How does a binder grip a surface where nonpolar side chains and exposed backbone lie right beside charged residues? That is the problem posed by this site on a multi-sensor hybrid histidine kinase from Burkholderiaceae.

The target sequence, possibly a single domain: MKTVLLVDDDPATIEAWTICMQEADCDVLCAYDGNAALALLAEHSVDIVVSDWMMPGLGGALLCQTMKNDNSLARIPFLMISGHPHPPAFVSYDGYLQKPVDMETLLSAVNRLCAAKTRPLY

Our starting binder, a nanobody: QVQLVESGGGLAKPGGSLRLSCVATGTILNIMIMGWYRQAPGKDRELVAEIFGSGRAAYADSVKGRFTISRDDAKNAVYLQMSDLKSEDTAVYYCNIFAYVPGGSGNKLEEYWGQGTRVTVSS

The two are predicted to dock like this:
């Protein structure tokens, strides 16, 4: 069972993706900005973060870099999703998808990024 | 259409080194995962190494400390530096990518494989 943290400032997007993830038998946590996402990451075990890039407050790029600079969060895969056709430079996301994203594509990315082949760095 | 072009295979002696290269061409929005698999005669294809967009890499236990995977996103390329080669490294090595590409009904994730490059390690 995967725990997915969805981060997007659009409630309609959060609702749609929550249904999608729950139908795929995932536990879902939701945040509407990067600061709320960090608070959830401090209190819950999360297998993957799926985040919008452009959000008020702490956006997806800074959320990603904050996680990667924190040893306790750095191993969590980060999937960035945005309406922008080009991914941001100098951000350490693990995957990038362009909105609109269909359910099959979103689940494929989540499943592949969560695969057990990733090993801890030493 | 996406195509993978592998190079760098060949004959090596035990203890030697080879560097495999793979370049992806075609219309690609981004590549999520790049990797190398290998298949020895009579065996199943196995993962050798893979690398994510973040630079995070994973290795098969049999190659840890001897092989290094790297990627160059500007060139859509993945490399495998193979050092301290052993006879059990003899196999056909396949480049693999998991890529986000345009499609007729929208963008999609697809897996692509190269045709393979042969590595032979023998005295």
């Amino acid at each position: 069972m995967k725990t997915v943290l969805l981060v997007d400032d659009d409630p309609a997007t959060i609702e749609a993706w929550t249904i999608c993830m729950q139908e795929a038998d995932c536990d879902v946590l939701c945040a509407y900005d990067g600061n709320a996402a960090l608070a959830l990451l401090a209190e819950h075990s999360v297998d993957i973060v799926v985040s919008d890039w452009m959000m008020p407050g702490l956006g997806g790029a800074l959320l990603c870099q904050t996680m990667k600079n924190d040893n306790s969060l750095a191993r969590i895969p980060f999937l960035m999703i945005s309406g922008h056709p080009h991914p941001p430079a100098f951000v350490s996301y693990d995957g990038y998808l362009q909105k609109p994203v269909d359910m099959e594509t979103l689940l494929s990315a989540v499943n592949r990024l969560c695969a057990a082949k990733t090993r801890p760095l030493y | 259409q996406v195509q993978l072009v592998e190079s760098g295979g060949g004959l090596a002696k035990p203890g030697g080194s080879l560097r495999l290269s793979c370049v992806a061409t075609g219309t690609i929005l981004n590549i999520m995962i790049m990797g190398w698999y290998r298949q020895a005669p009579g065996k199943d294809r196995e993962l050798v190494a893979e690398i994510f967009g973040s630079g995070r890499a994973a290795y098969a236990d049999s190659v840890k400390g001897r092989f290094t995977i790297s990627r160059d996103d500007a060139k859509n390329a993945v490399y495998l530096q193979m050092s301290d080669l052993k006879s059990e490294d003899t196999a056909v090595y396949y480049c693999n990518i998991f890529a986000y590409v345009p499609g007729g009904s929208g963008n999609k994730l697809e897996e692509y494989w190269g045709q393979g490059t042969r590595v032979t390690v023998s005295s």

Every structure here, and every verdict on whether binding rises, falls or holds, is computed rather than measured. Numbering runs sequentially along each chain, not by an antibody scheme. Each variant is built on the best design so far and compared with it, and only improvements carry forward.

## Positions 30 and 54

Is predicted binding preserved, improved or reduced following asparagine 30 to aspartate and serine 54 to threonine? Greatly reduced, with no reliable binding arrangement found.

Binder Asn30 starts out hydrogen bonded to the backbone of target Tyr96, while binder Ser54 nestles against target Ser92 and hydrogen bonds to Tyr93 and Asp94. The new charge or the extra methyl group could disturb this fit, but we cannot tell which.

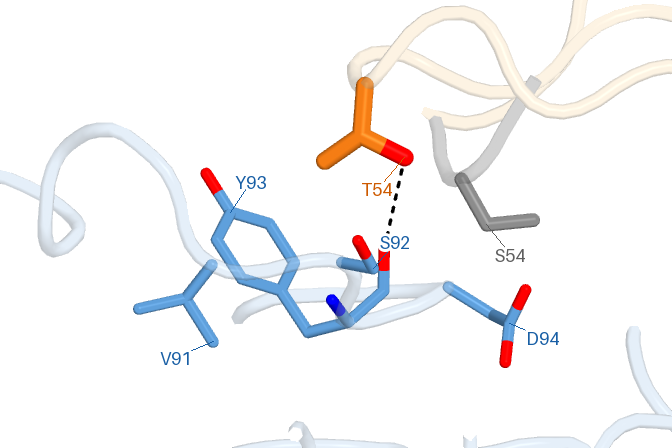
Serine 54 to threonine, with the old side chain gray, the new one orange, and target Ser92, Tyr93 and Asp94 blue. In every panel, a dashed line is a polar contact in that particular model; a bond that most other predictions lack is treated as absent in the text.

## Positions 59 and 98

Tyrosine 59 to glutamate with phenylalanine 98 to glutamine: keep or toss? Either, since predicted binding is about the same, so we leave them behind.

Binder position 59 only grazes target Arg119 in both forms. Binder Gln98 hydrogen bonds to target Arg112, where the ring used to rest. The binder also shifts, with gains and losses elsewhere that may cancel.

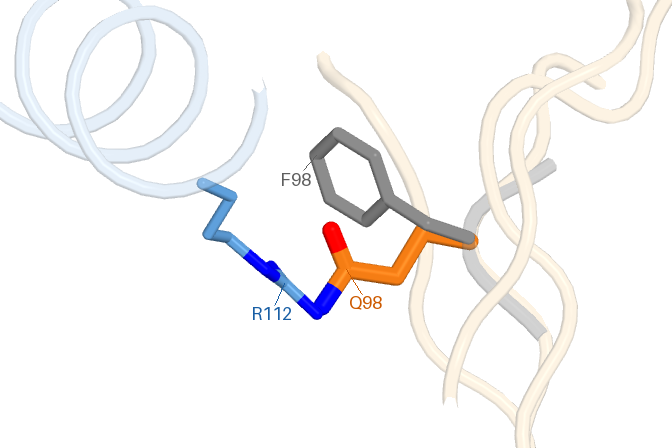
Phenylalanine 98 to glutamine beside target Arg112, with the old binder laid onto the new pose.

## Positions 56 and 58

Can you tell me how binding shifts, if at all, with arginine 56 to glutamate and alanine 58 to leucine? In the prediction it hardly moves.

Reversing the charge trades a salt bridge to target Asp94 for one to Lys117, and leaves binder Glu56 near the negative Asp94. Binder Leu58 gains contact with target Ala116 and Leu121, perhaps offsetting that repulsion.

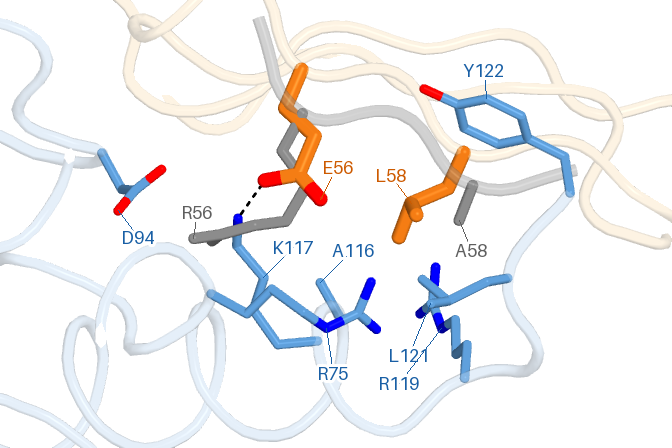
Arginine 56 to glutamate and alanine 58 to leucine, with target Asp94, Ala116, Lys117 and Leu121.

## Position 33

Does isoleucine 33 to glutamate preserve, improve or reduce binding? It sharply reduces predicted binding, and no convincing complex emerges.

Binder Ile33 lies against target Arg112, so you might expect an acid to suit. But arginine has a hydrocarbon stem as well as a charged tip, and this position probably needs a nonpolar fit.

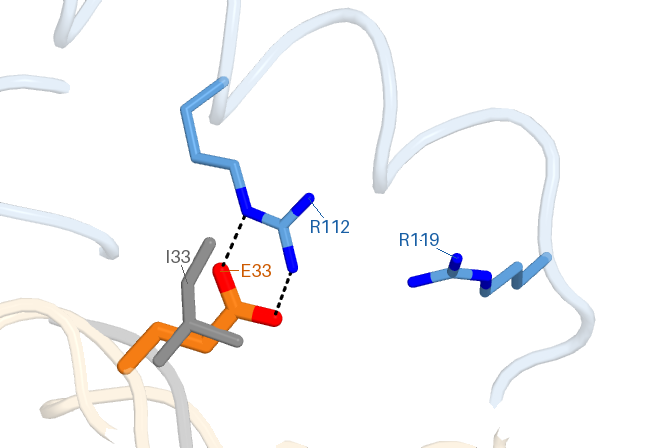
Isoleucine 33 to glutamate, with target Arg112 and Arg119.

## Position 33 again

Isoleucine 33 to tryptophan: keep or toss? Toss; predicted binding is far worse.

The contact with target Arg112 gives way to an uncertain placement of the whole binder. Tryptophan is largely nonpolar, so its bulk or shape is the likelier trouble.

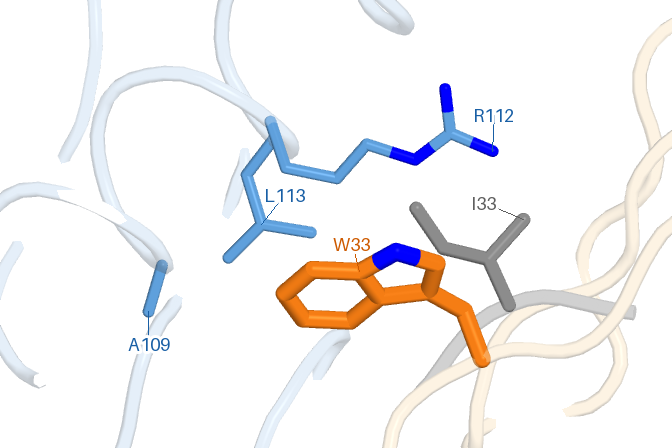
Isoleucine 33 to tryptophan, with target Ala109, Arg112 and Leu113.

## Position 109

Which way, if any, does binding shift with leucine 109 to alanine? Upward, by prediction, and this becomes the best design so far.

Binder Leu109 leans on target Leu97, Thr105, Ser108 and Ala109, whereas alanine scarcely reaches Thr105 and Ser108. However, binder Phe98 now meets target Ala109, and binder Tyr100 meets target Thr105. Trimming the leucine may let these rings settle, outweighing a cost at binder Arg56, which loses its salt bridge to target Asp94 and nears the positive Arg75.

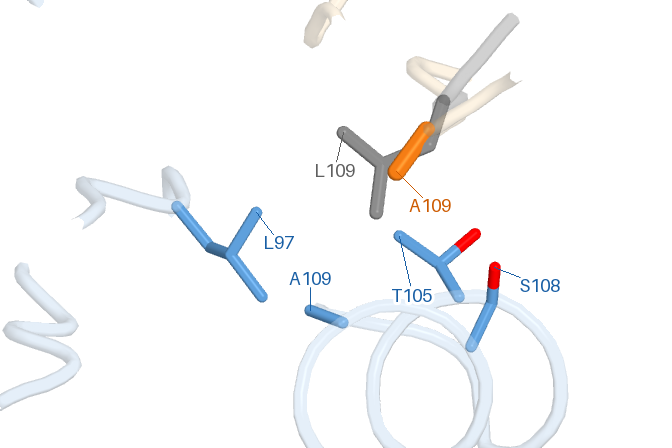
Leucine 109 to alanine, with target Leu97, Thr105, Ser108 and Ala109.

## Position 32

Is binding preserved, improved or reduced following methionine 32 to phenylalanine? Roughly preserved, as modelled, so methionine stays.

Both side chains cover target Gly95 and Leu97. The ring adds target Leu79 and Tyr96 but gives up target Ala109, while binder Tyr100 leaves target Thr105. It looks like an even exchange.

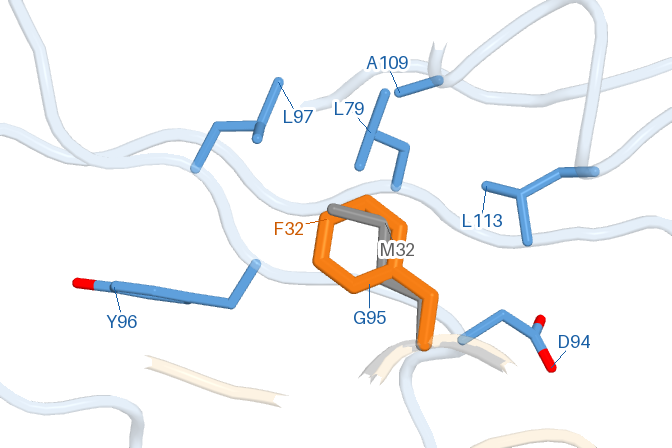
Methionine 32 to phenylalanine, with target Leu79, Gly95, Tyr96 and Leu97.

## Positions 59 and 107

Tyrosine 59 to threonine with asparagine 107 to alanine: keep or toss? Toss; computed binding worsens.

Binder position 59 goes from no lasting contact to brushing target Leu121, and binder position 107 retains its backbone hydrogen bond to target Thr105. These contacts do not explain the loss.

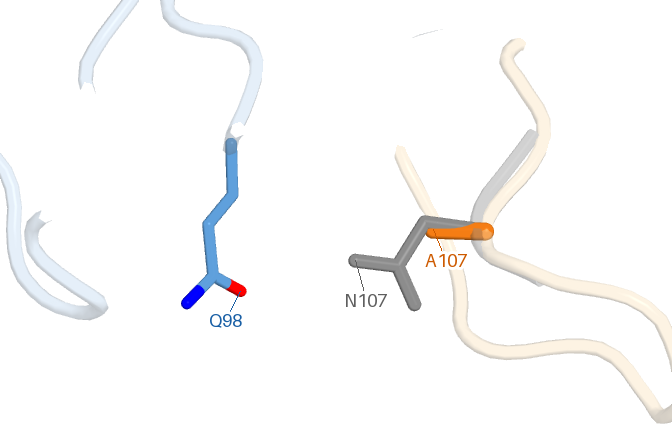
Asparagine 107 to alanine beside target Gln98.

## Position 33 revisited

With alanine now at binder position 109, how does binding shift with isoleucine 33 to tryptophan? Steeply downward again, in the prediction.

Here binder Ile33 touches both target Arg112 and Leu113, and replacing it leaves no trustworthy pose. Trimming elsewhere has apparently made no room for this ring.

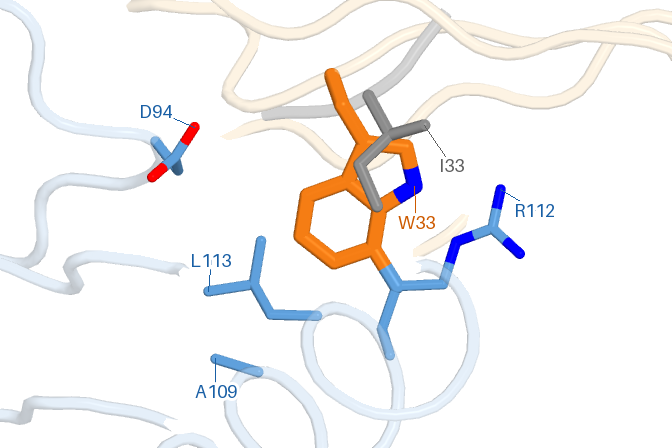
Isoleucine 33 to tryptophan, with target Asp94, Ala109, Arg112 and Leu113.

## Positions 54 and 111

Do serine 54 to tyrosine and glutamate 111 to glutamine preserve, improve or reduce binding? They greatly reduce predicted binding, leaving the binder's placement uncertain.

Tyrosine may crowd target Ser92, Tyr93 and Asp94, where serine fits closely. Glutamine removes the charge behind binder Glu111's salt bridge to target Arg112. Either or both could be responsible.

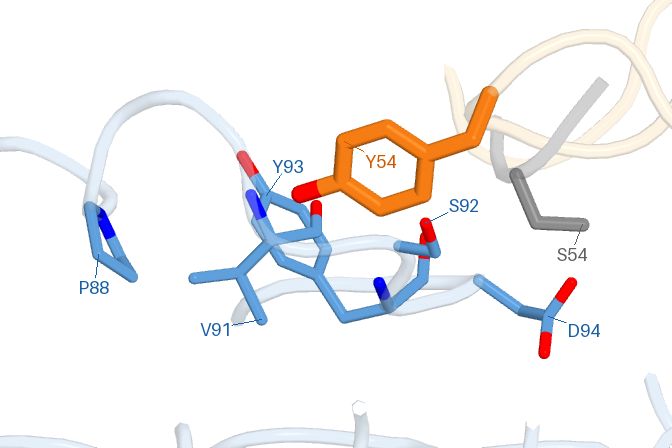
Serine 54 to tyrosine near target Ser92, Tyr93 and Asp94, with the variant laid onto the earlier pose.

## Position 52

Phenylalanine 52 to leucine: keep or toss? Keep; predicted binding improves, and leucine joins the best design so far.

Binder Leu52 still meets target Asp94 and Leu113, exchanging Ala116 for Thr118. Binder Glu50 gains a hydrogen bond to the backbone of target Lys117, which binder Ala58 now also contacts, though binder Ser54 loses its backbone bond to target Tyr93. The smaller side chain plausibly lets the target's Lys117 loop draw closer.

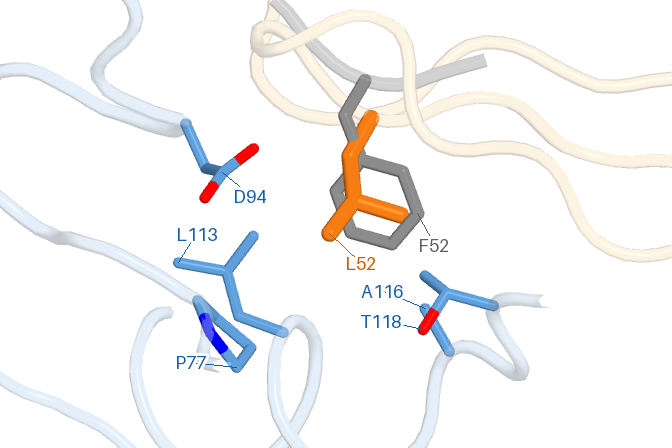
Phenylalanine 52 to leucine, with target Asp94, Leu113, Ala116 and Thr118.

## Positions 56 and 58 again

Can you say how binding shifts with arginine 56 to isoleucine and alanine 58 to tryptophan? It is predicted to rise, and both substitutions carry forward.

Binder Ile56 keeps contact with target Arg75 without opposing its charge, and also reaches Thr118. Binder Trp58 spreads over target Lys117 and Thr118, where alanine offered contact and a backbone hydrogen bond to Lys117. Less repulsion and broader packing may both help, but this variant cannot separate them.

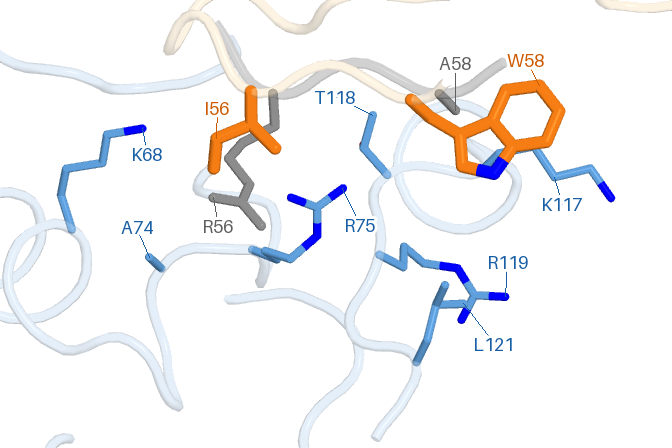
Arginine 56 to isoleucine and alanine 58 to tryptophan, with target Arg75, Lys117 and Thr118.

## Position 57

Is binding preserved, improved or reduced following alanine 57 to aspartate? Essentially preserved, as computed, so alanine remains.

Binder Ala57 only skims target Arg75 and Thr118. The aspartate variant adds a backbone hydrogen bond to Arg75, which seems to count for little.

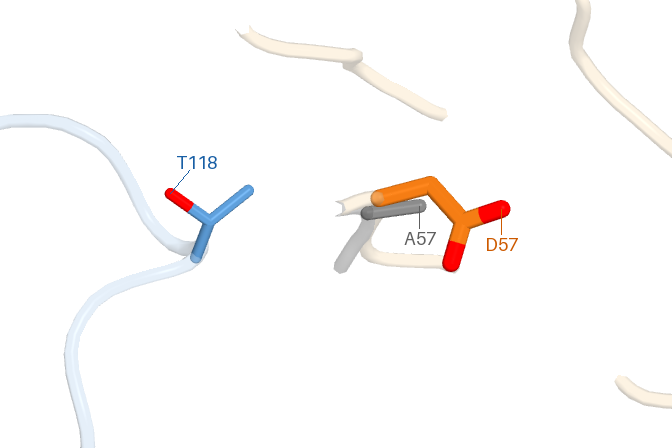
Alanine 57 to aspartate beside target Thr118.

## Positions 52 and 107

Leucine 52 to serine with asparagine 107 to aspartate: keep or toss? Either; expected binding barely changes, and neither is adopted.

Binder Ser52 holds target Thr118 but loses Asp94, while binder Asp107 retains the backbone bond to target Thr105. New contacts may compensate: binder Asn30 touches target Gly95, and binder Ala109 makes a backbone hydrogen bond to target Ser108.

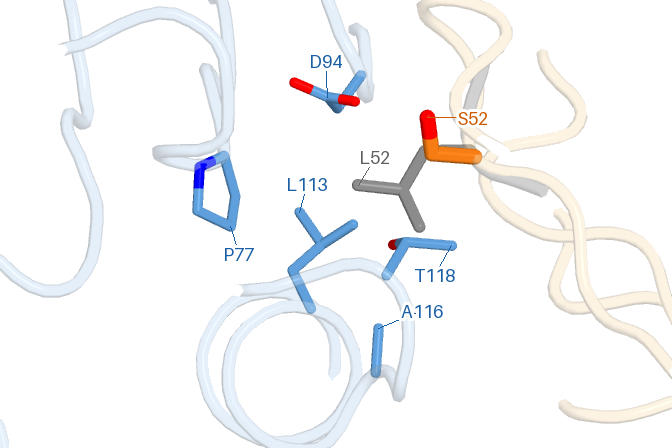
Leucine 52 to serine, with target Asp94, Leu113 and Thr118.

## Position 54

How does binding shift, if at all, with serine 54 to alanine? It shows no real shift in the prediction, so serine stays.

Alanine loses the hydroxyl's hydrogen bond to target Asp94, but keeps the backbone bond to that residue and the contact with target Ser92. The hydroxyl therefore appears dispensable.

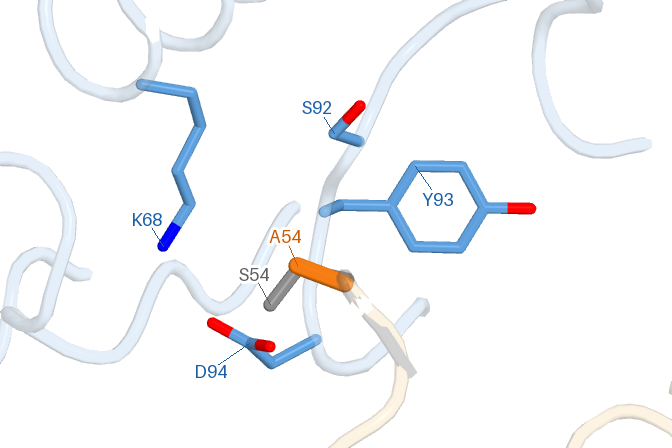
Serine 54 to alanine, with target Ser92, Tyr93 and Asp94.

## What the predictions favor

The best design overall: QVQLVESGGGLAKPGGSLRLSCVATGTILNIMIMGWYRQAPGKDRELVAEILGSGIAWYADSVKGRFTISRDDAKNAVYLQMSDLKSEDTAVYYCNIFAYVPGGSGNKAEEYWGQGTRVTVSS

It combines phenylalanine 52 to leucine, arginine 56 to isoleucine, alanine 58 to tryptophan and leucine 109 to alanine, and is predicted to bind far better than the start, with a confidently modelled interface.

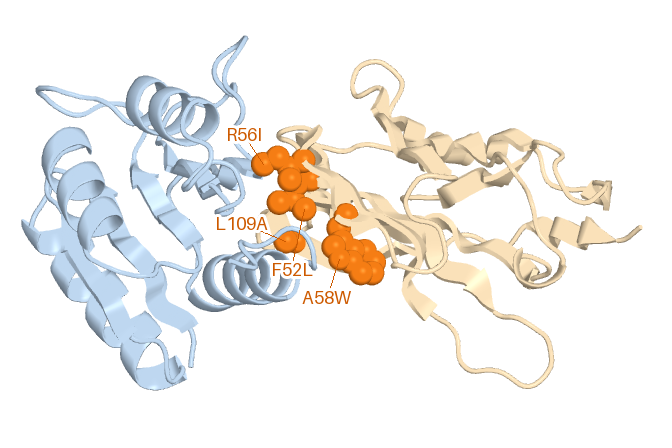
The final complex, with the target pale blue, the binder pale orange and the substituted side chains as orange spheres.

So what does this target want? At the center, the predictions favor nonpolar coverage: binder Met32, Ile33, Phe98 and Tyr100 cover target Leu97, Ala109, Arg112 and Leu113 between them. Position 32 tolerates phenylalanine, and 98 accepts glutamine in a paired variant, but 33 takes neither glutamate nor tryptophan.

Around that center, binder Asn30 and Tyr100 hydrogen bond to the target's strand backbone, while binder Glu50 and Glu111 form salt bridges with target Arg112. Toward target Arg75, Lys117 and Thr118, the favored binder has leucine at 52, with an uncharged, branched side chain at 56 paired with a broad ring at 58.

Small side chains suit binder positions 109 and, apparently, 54. The predictions advise against acid or extra bulk at 33 and, less certainly because those substitutions come in pairs, against enlarging 54, making 30 acidic, neutralizing 111, or trimming 59 and 107 together.